User: The target is an aminoglycoside phosphotransferase: MSDDWAIFELPGQDQVARDARDLIHRADLVRTDGWDQYRHIWSCGEVIGTALILGDRAELQRCSETTDSALERWAYDLWGIAGGQSDVDAGLQRTRAWLDSIRATR
My starting nanobody is: QVQLVESGGGLVQAGGSLRLSCAASGFTSDNKLVAWFRRAPGKEREFVAAILWSGGRTFYTDSVKGRFTISRDHAKNTVSLQMNSLRPEDTAVYYCATLDLDTLDDYWGQGTRVTVSA

Predicted complex (target, then binder):
């Protein structure tokens, strides 16, 4: 892929893997300690991504998110502007598969 | 093998219109971004317009918004760039390019020259 595509901010495979490992770690922290000390420090993306992995709809609602809106936000982070939009148009199939794979390894 | 062939370039007076076409073949996936880039003499190649092949969502650089329209035709496997209200600064070689959004492999045409005279 040439540098001409840089304007679409397409993340590499390593970044996708790091995001998954980071959220798995945060999910383990929340399981152990609860949300209270983390929800006030972590970014919105980190909180909603962690809540997605945990299946914590109450925490998503606290952030004014649904499962689908949280997945939509993560589609752009995982696949970039063009890749994220393509997945949104396709009903978030790629992003749901990513989430399912993370949950299956737990 | 992926192949991209541009056509429709030429000489046009300022204020005129031109339609570029990109014929595509050999693709194995519909999850791709198809784009036009351009390179003016002495400048770096720059993004002009793009379309998601499957969903049809479009993207434009600011300087061409309202003047250029990108479109695709699934039956003909083509992407077109309708260029209206052309200006001398639109003078460039225009390249058709594709990006596979799953693999991030890209493919490029050889380019078609557009010259806009004052």
How does it sit on the target?

Expert: All structures and binding effects here are computed, not measured. Numbering runs sequentially along each chain, not by an antibody scheme.

The binder's Leu33, Ala35, Phe37, Ala97, Leu99 and Asp106 surround target Trp5, while its Phe47 and Phe59 meet target Phe8. CDR2 lies against the target helix bearing Ala82, Gln85 and Ser86. Salt bridges join binder Arg45 to target Asp4 and binder Asp102 to target Arg94.

User: Is L99Y expected to raise or lower affinity?

Expert: It is expected to lower it. Leu99 in CDR3 rests against target Met1, Trp5 and Leu10. The mutant cannot be placed reliably, perhaps because tyrosine is too bulky or polar for this greasy patch. The start remains the working design.

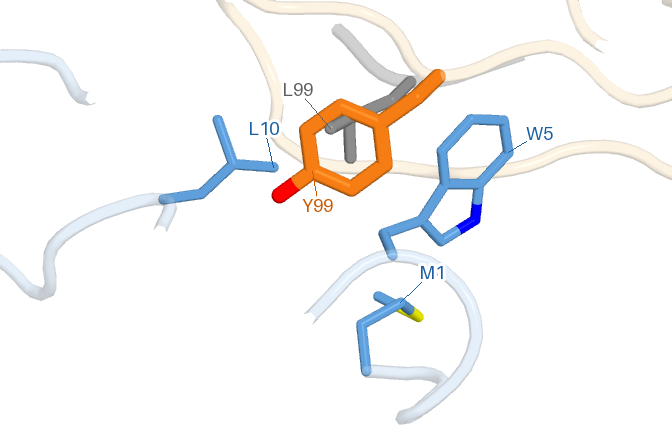
L99Y is shown with the old side chain gray, the new one orange, and target Met1, Trp5 and Leu10 blue. Each close-up shows one of several predicted models, with close polar atoms joined by dashes; the text counts only contacts that most of the models share.

User: Does L52D/F59L improve recognition of the target?

Expert: No, predicted recognition worsens greatly, so both are dropped. In CDR2, Leu52 lies along target Ala82, Gln85 and Ser86, and Phe59 meets target Phe8. No dependable pose emerges. Burying a charge or losing an aromatic ring could each be responsible.

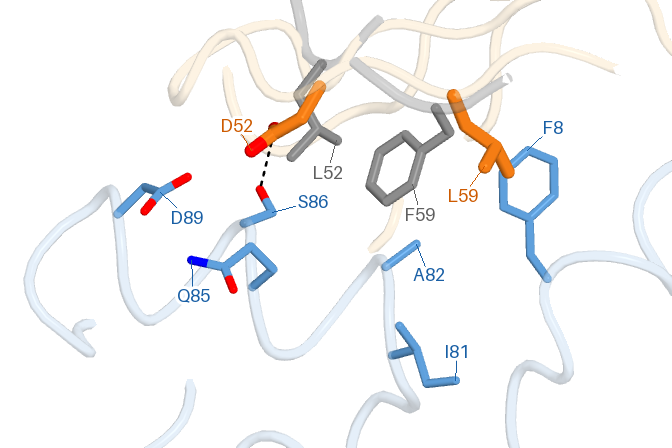
L52D/F59L is shown with target Phe8, Ala82, Gln85, Ser86 and Asp89.

User: Would L33Y/A97V be a stronger or weaker candidate?

Expert: Far weaker, the predictions suggest, and it is set aside. Leu33 in CDR1 touches target Trp5, Phe8 and Ala82, and Ala97 in CDR3 adjoins the same tryptophan. The mutant's placement is uncertain, but both substitutions add bulk and may crowd that ring.

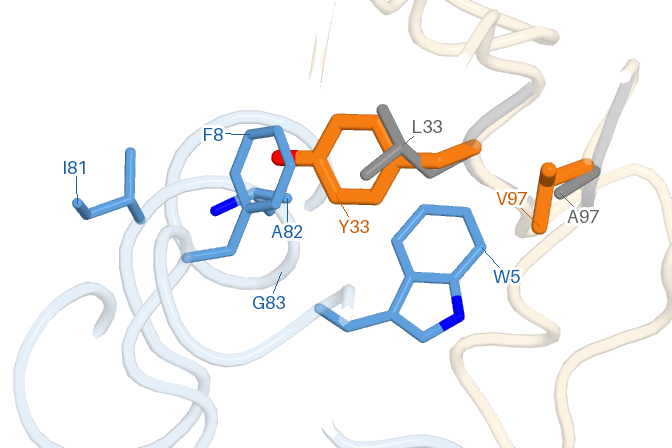
L33Y/A97V is laid onto the earlier pose beside target Trp5, Phe8 and Ala82.

User: If we swap in T98V/L104I, does the binder hold on any differently?

Expert: Yes, it is predicted to hold on better, and it becomes the working design. In CDR3, residue 98 only grazes target Trp5 before and after, while Ile104 meets target Met1 as leucine does.

Elsewhere, binder Arg57 gains a salt bridge to target Asp89, and binder Phe59 reaches target Gln85. Binder Leu99 leaves target Met1, and binder Asp102 loses its bridge to target Arg94. The interface may settle differently, but neither substitution can be credited alone.

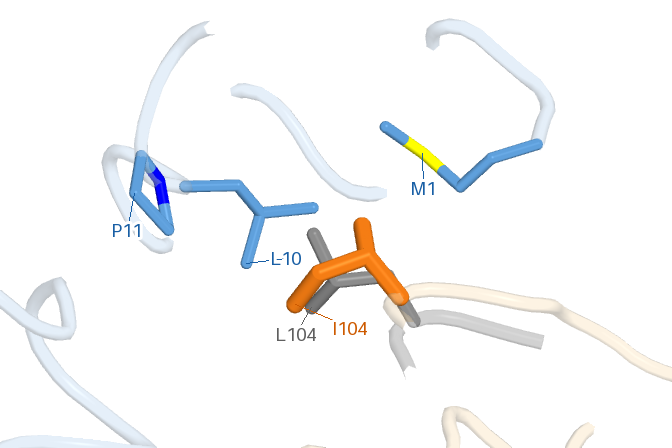
L104I is shown with target Met1, Leu10 and Pro11.

User: Is the G55S mutant a poorer binder than the working design?

Expert: No, it is modelled as a better one, and Ser55 is kept. Gly55 in CDR2 has no lasting contact, whereas serine sits against target Asp89 and hydrogen-bonds to it. A small hydroxyl suits a carboxylate, which probably explains the gain.

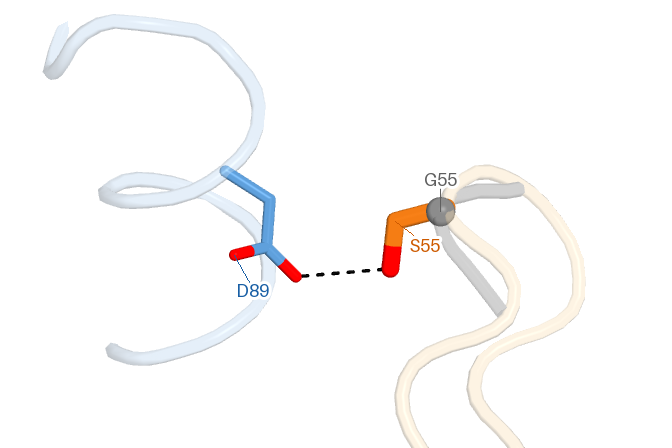
G55S is shown with target Asp89.

User: If S29N/L52I were made, would you call the result stronger or weaker?

Expert: Stronger, by prediction, and both join the working design. Residue 29 in CDR1 makes no persistent contact either way. Binder Ile52 keeps leucine's packing on target Gln85 and Ser86 but gives up Ala82. These contacts do not explain the improvement.

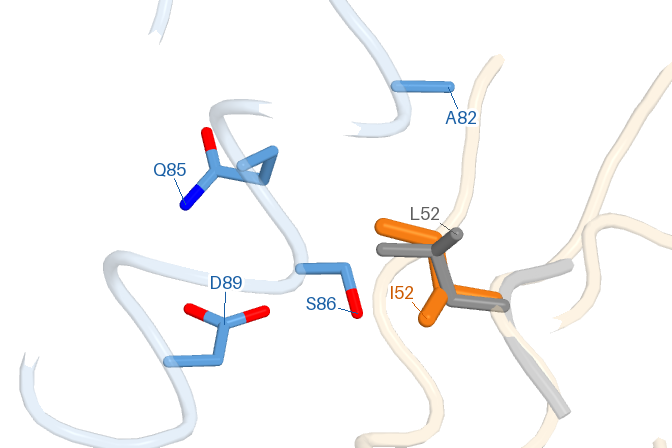
L52I is shown with target Ala82, Gln85, Ser86 and Asp89.

User: Is A50K/I104V expected to enhance or reduce affinity?

Expert: It is expected to reduce it sharply, so neither is kept. Ala50 in CDR2 just brushes target Phe8, and binder Ile104 now spans target Met1, Leu10 and Pro11. The mutant has no clear docking position. Lysine may force a charge against the ring, while valine may cover less of the nonpolar patch.

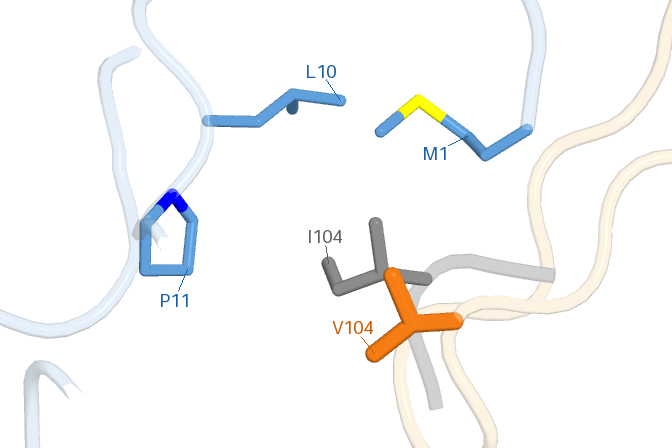
I104V is laid onto the earlier pose beside target Met1, Leu10 and Pro11.

User: Does S54G/I104M confer better recognition?

Expert: No, computed recognition is much worse, and the working design stands. Ser54 in CDR2 only skims target Ser86, while binder Ile104 covers the patch around target Leu10. The new contacts are unresolved. Glycine loosens a backbone and methionine is more flexible than isoleucine, so either might unsettle the fit.

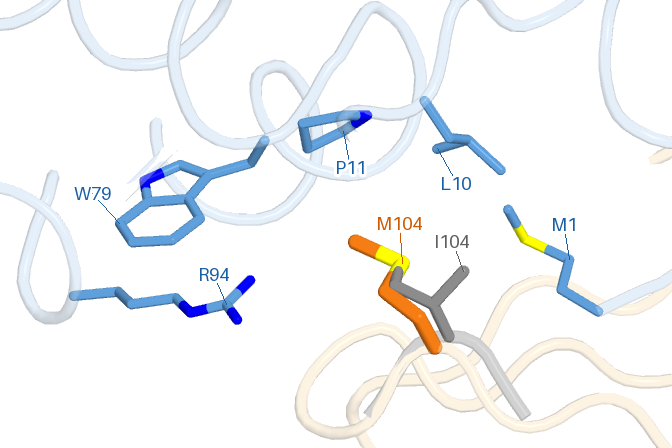
I104M is shown with target Met1, Leu10, Pro11, Trp79 and Arg94.

User: Would I52L/S55G make a stronger or weaker candidate?

Expert: Weaker, it seems from the predictions, so Ile52 and Ser55 stay. Binder Leu52 regains target Ala82, but Gly55 forfeits the hydrogen bond and packing with target Asp89. That agrees with the earlier gain from serine alone, though this pair does not separate the reversions.

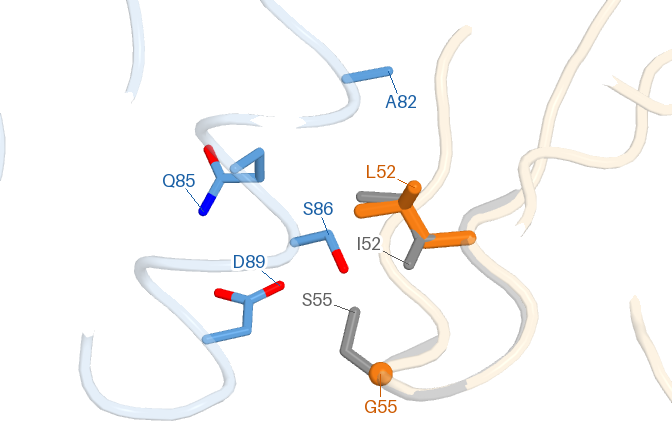
I52L/S55G is shown with target Ala82, Gln85, Ser86 and Asp89.

User: With K32T swapped in, does the binder's hold change?

Expert: Not really; the predicted hold is about the same, and Lys32 stays. Neither side chain at this CDR1 position steadily engages the target, which may be why the charge matters little.

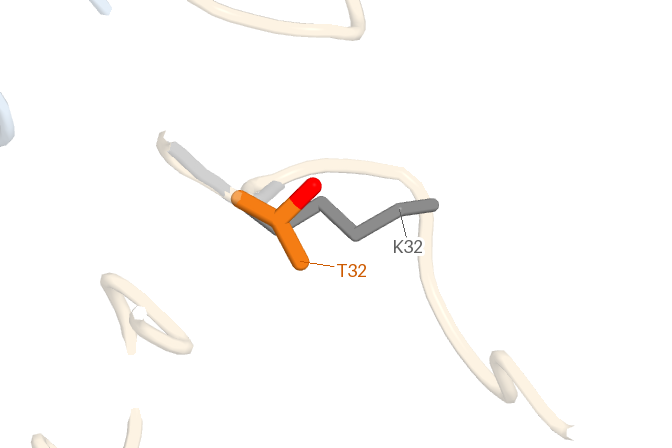
K32T is shown with no target residue close enough to draw.

User: Is L101F/D106Y a poorer binder than the working design?

Expert: Yes, it is predicted to be far poorer and is discarded. In CDR3, Leu101 lies on target Ala82 and Gly83, with a backbone hydrogen bond to target Arg94. Binder Asp106 packs against target Met1 and Trp5 and hydrogen-bonds to Trp5 and the Ser2 backbone. No trustworthy pose remains. Tyrosine probably cannot reproduce those bonds, and phenylalanine may crowd the helix.

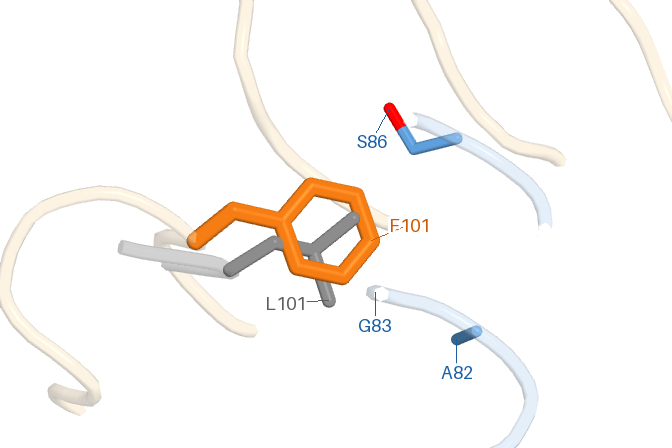
L101F is laid onto the earlier pose beside target Ala82, Gly83 and Ser86.

User: Would you call A50H/A97V a stronger or weaker binder?

Expert: Much weaker, as modelled, so both alanines stay. Binder Ala50 sits at the edge of target Phe8, and Ala97 against target Trp5. The mutant's arrangement is unclear. Every mutant enlarging either alanine so far fares badly, suggesting tight space, although none isolates the substitution.

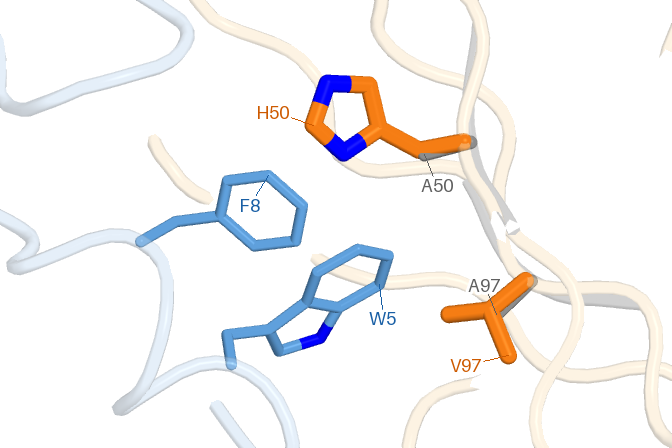
A50H/A97V is laid onto the earlier pose beside target Trp5 and Phe8.

User: Is D102N expected to enhance or reduce affinity?

Expert: A large reduction is expected, so Asp102 stays. In the working design, this CDR3 residue again forms a salt bridge with target Arg94, alongside a backbone hydrogen bond. Asparagine keeps only the latter. Since the shapes are similar, the lost charge is the likely cause.

Elsewhere, binder Phe59 leaves target Gln85 and binder Trp108 leaves target Ser2. Binder Leu99 regains target Met1, and binder Asp106 adds a hydrogen bond to target Ser2, apparently without compensating.

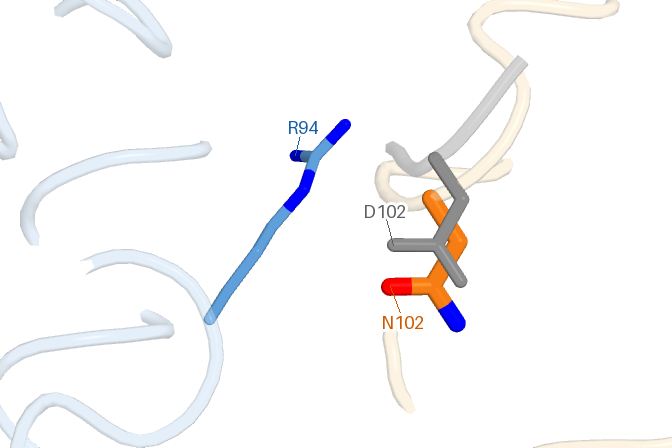
D102N is shown with target Arg94.

User: Does L33D improve recognition?

Expert: No, predicted recognition falls steeply, and leucine is retained. Binder Leu33 links target Trp5, Phe8 and Ala82, whereas the mutant finds no convincing fit. Aspartate would probably pay heavily to shed water among these nonpolar groups.

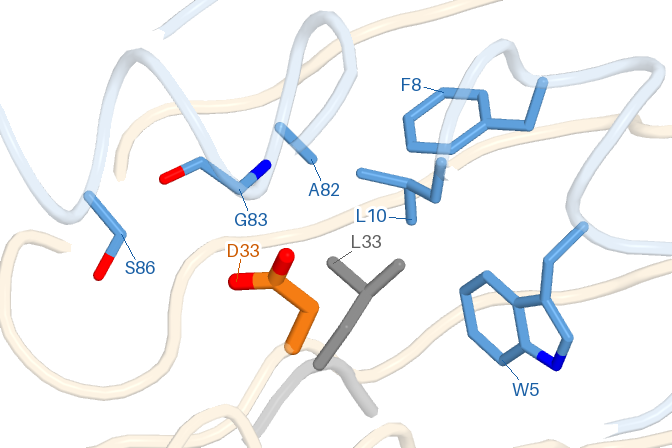
L33D is shown with target Trp5, Phe8, Leu10 and Ala82.

User: Would R57S/L99D be a stronger or weaker candidate?

Expert: Far weaker in the predictions, so it is not adopted. Arg57 in CDR2 leans on target Gln85 and pairs with Asp89, while binder Leu99 covers target Trp5 and Leu10. New contacts cannot be assigned. Removing a salt bridge and charging a hydrophobic contact could both hurt.

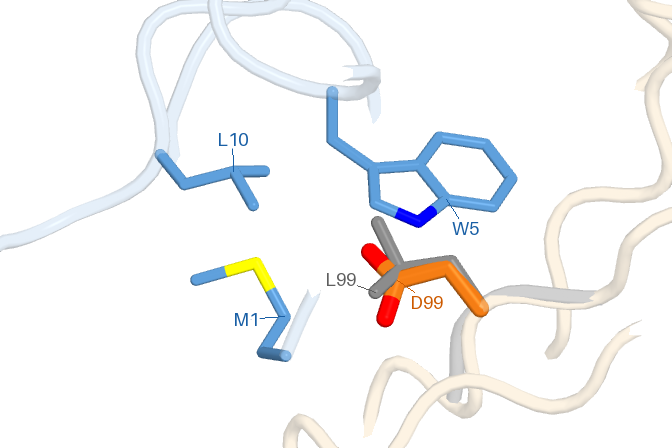
L99D is laid onto the earlier pose beside target Met1, Trp5 and Leu10.

User: If we swap in F59N/I104M, does the binder hold on differently?

Expert: Yes, it is predicted to lose much of its hold, and the working design is unchanged. Binder Phe59 contacts target Phe8 and Gln85, and Ile104 contacts target Met1, Leu10 and Pro11. How the mutant sits is uncertain. Losing the aromatic ring may matter, but Met104 also appears in another poor mutant, so the blame cannot be divided.

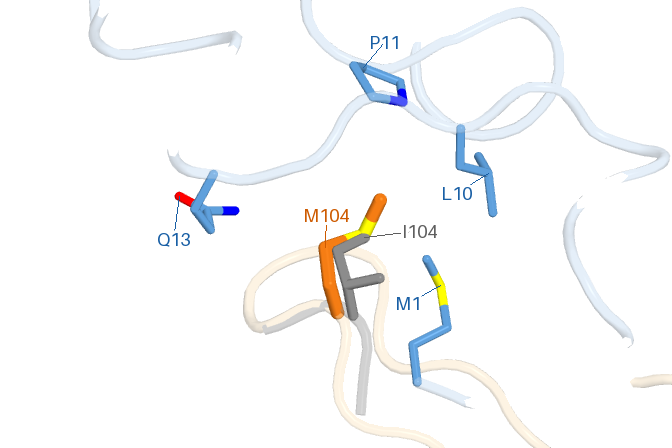
I104M is shown with target Met1, Leu10, Pro11 and Gln13.

User: Which design comes out best overall?

Expert: The one carrying S29N/L52I/G55S/T98V/L104I. It is predicted to bind far better than the start, with moderate confidence in its modelled interface.

Its sequence is: QVQLVESGGGLVQAGGSLRLSCAASGFTNDNKLVAWFRRAPGKEREFVAAIIWSSGRTFYTDSVKGRFTISRDHAKNTVSLQMNSLRPEDTAVYYCAVLDLDTIDDYWGQGTRVTVSA

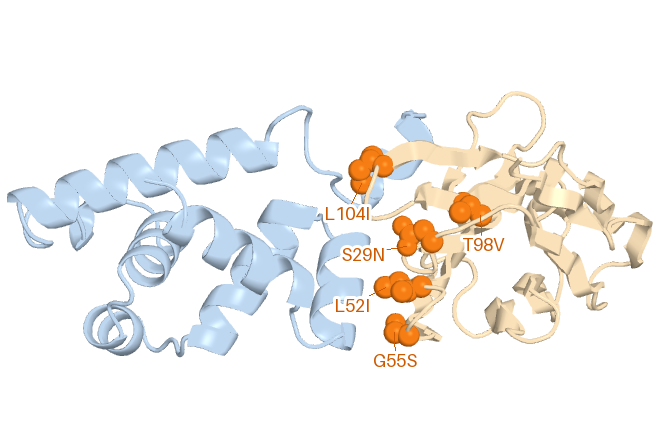
The final complex shows the target pale blue, the binder pale orange, and side chains differing from the start as orange spheres.

User: What does this target want from a binder?

Expert: The predictions favor a snug nonpolar cradle for target Trp5 and Phe8: leucines at binder positions 33 and 99, with phenylalanines at 37, 47 and 59 and alanines at 50 and 97. The favored design also has Ile104 by target Met1, Leu10 and Pro11, and Ile52 and Leu101 along the helix bearing target Ala82. Of these, only 33 and 99 are varied alone, and 37 and 47 are untested.

Around that core, they favor matched polar partners, most clearly a negative charge at binder 102 for target Arg94 and a serine at 55 for target Asp89. Binder Arg57 also pairs with Asp89, and binder Asp106 hydrogen-bonds to target Trp5.

They argue against neutralizing Asp102, putting charge into the nonpolar cradle, or adding bulk around the target's Trp5 and Phe8.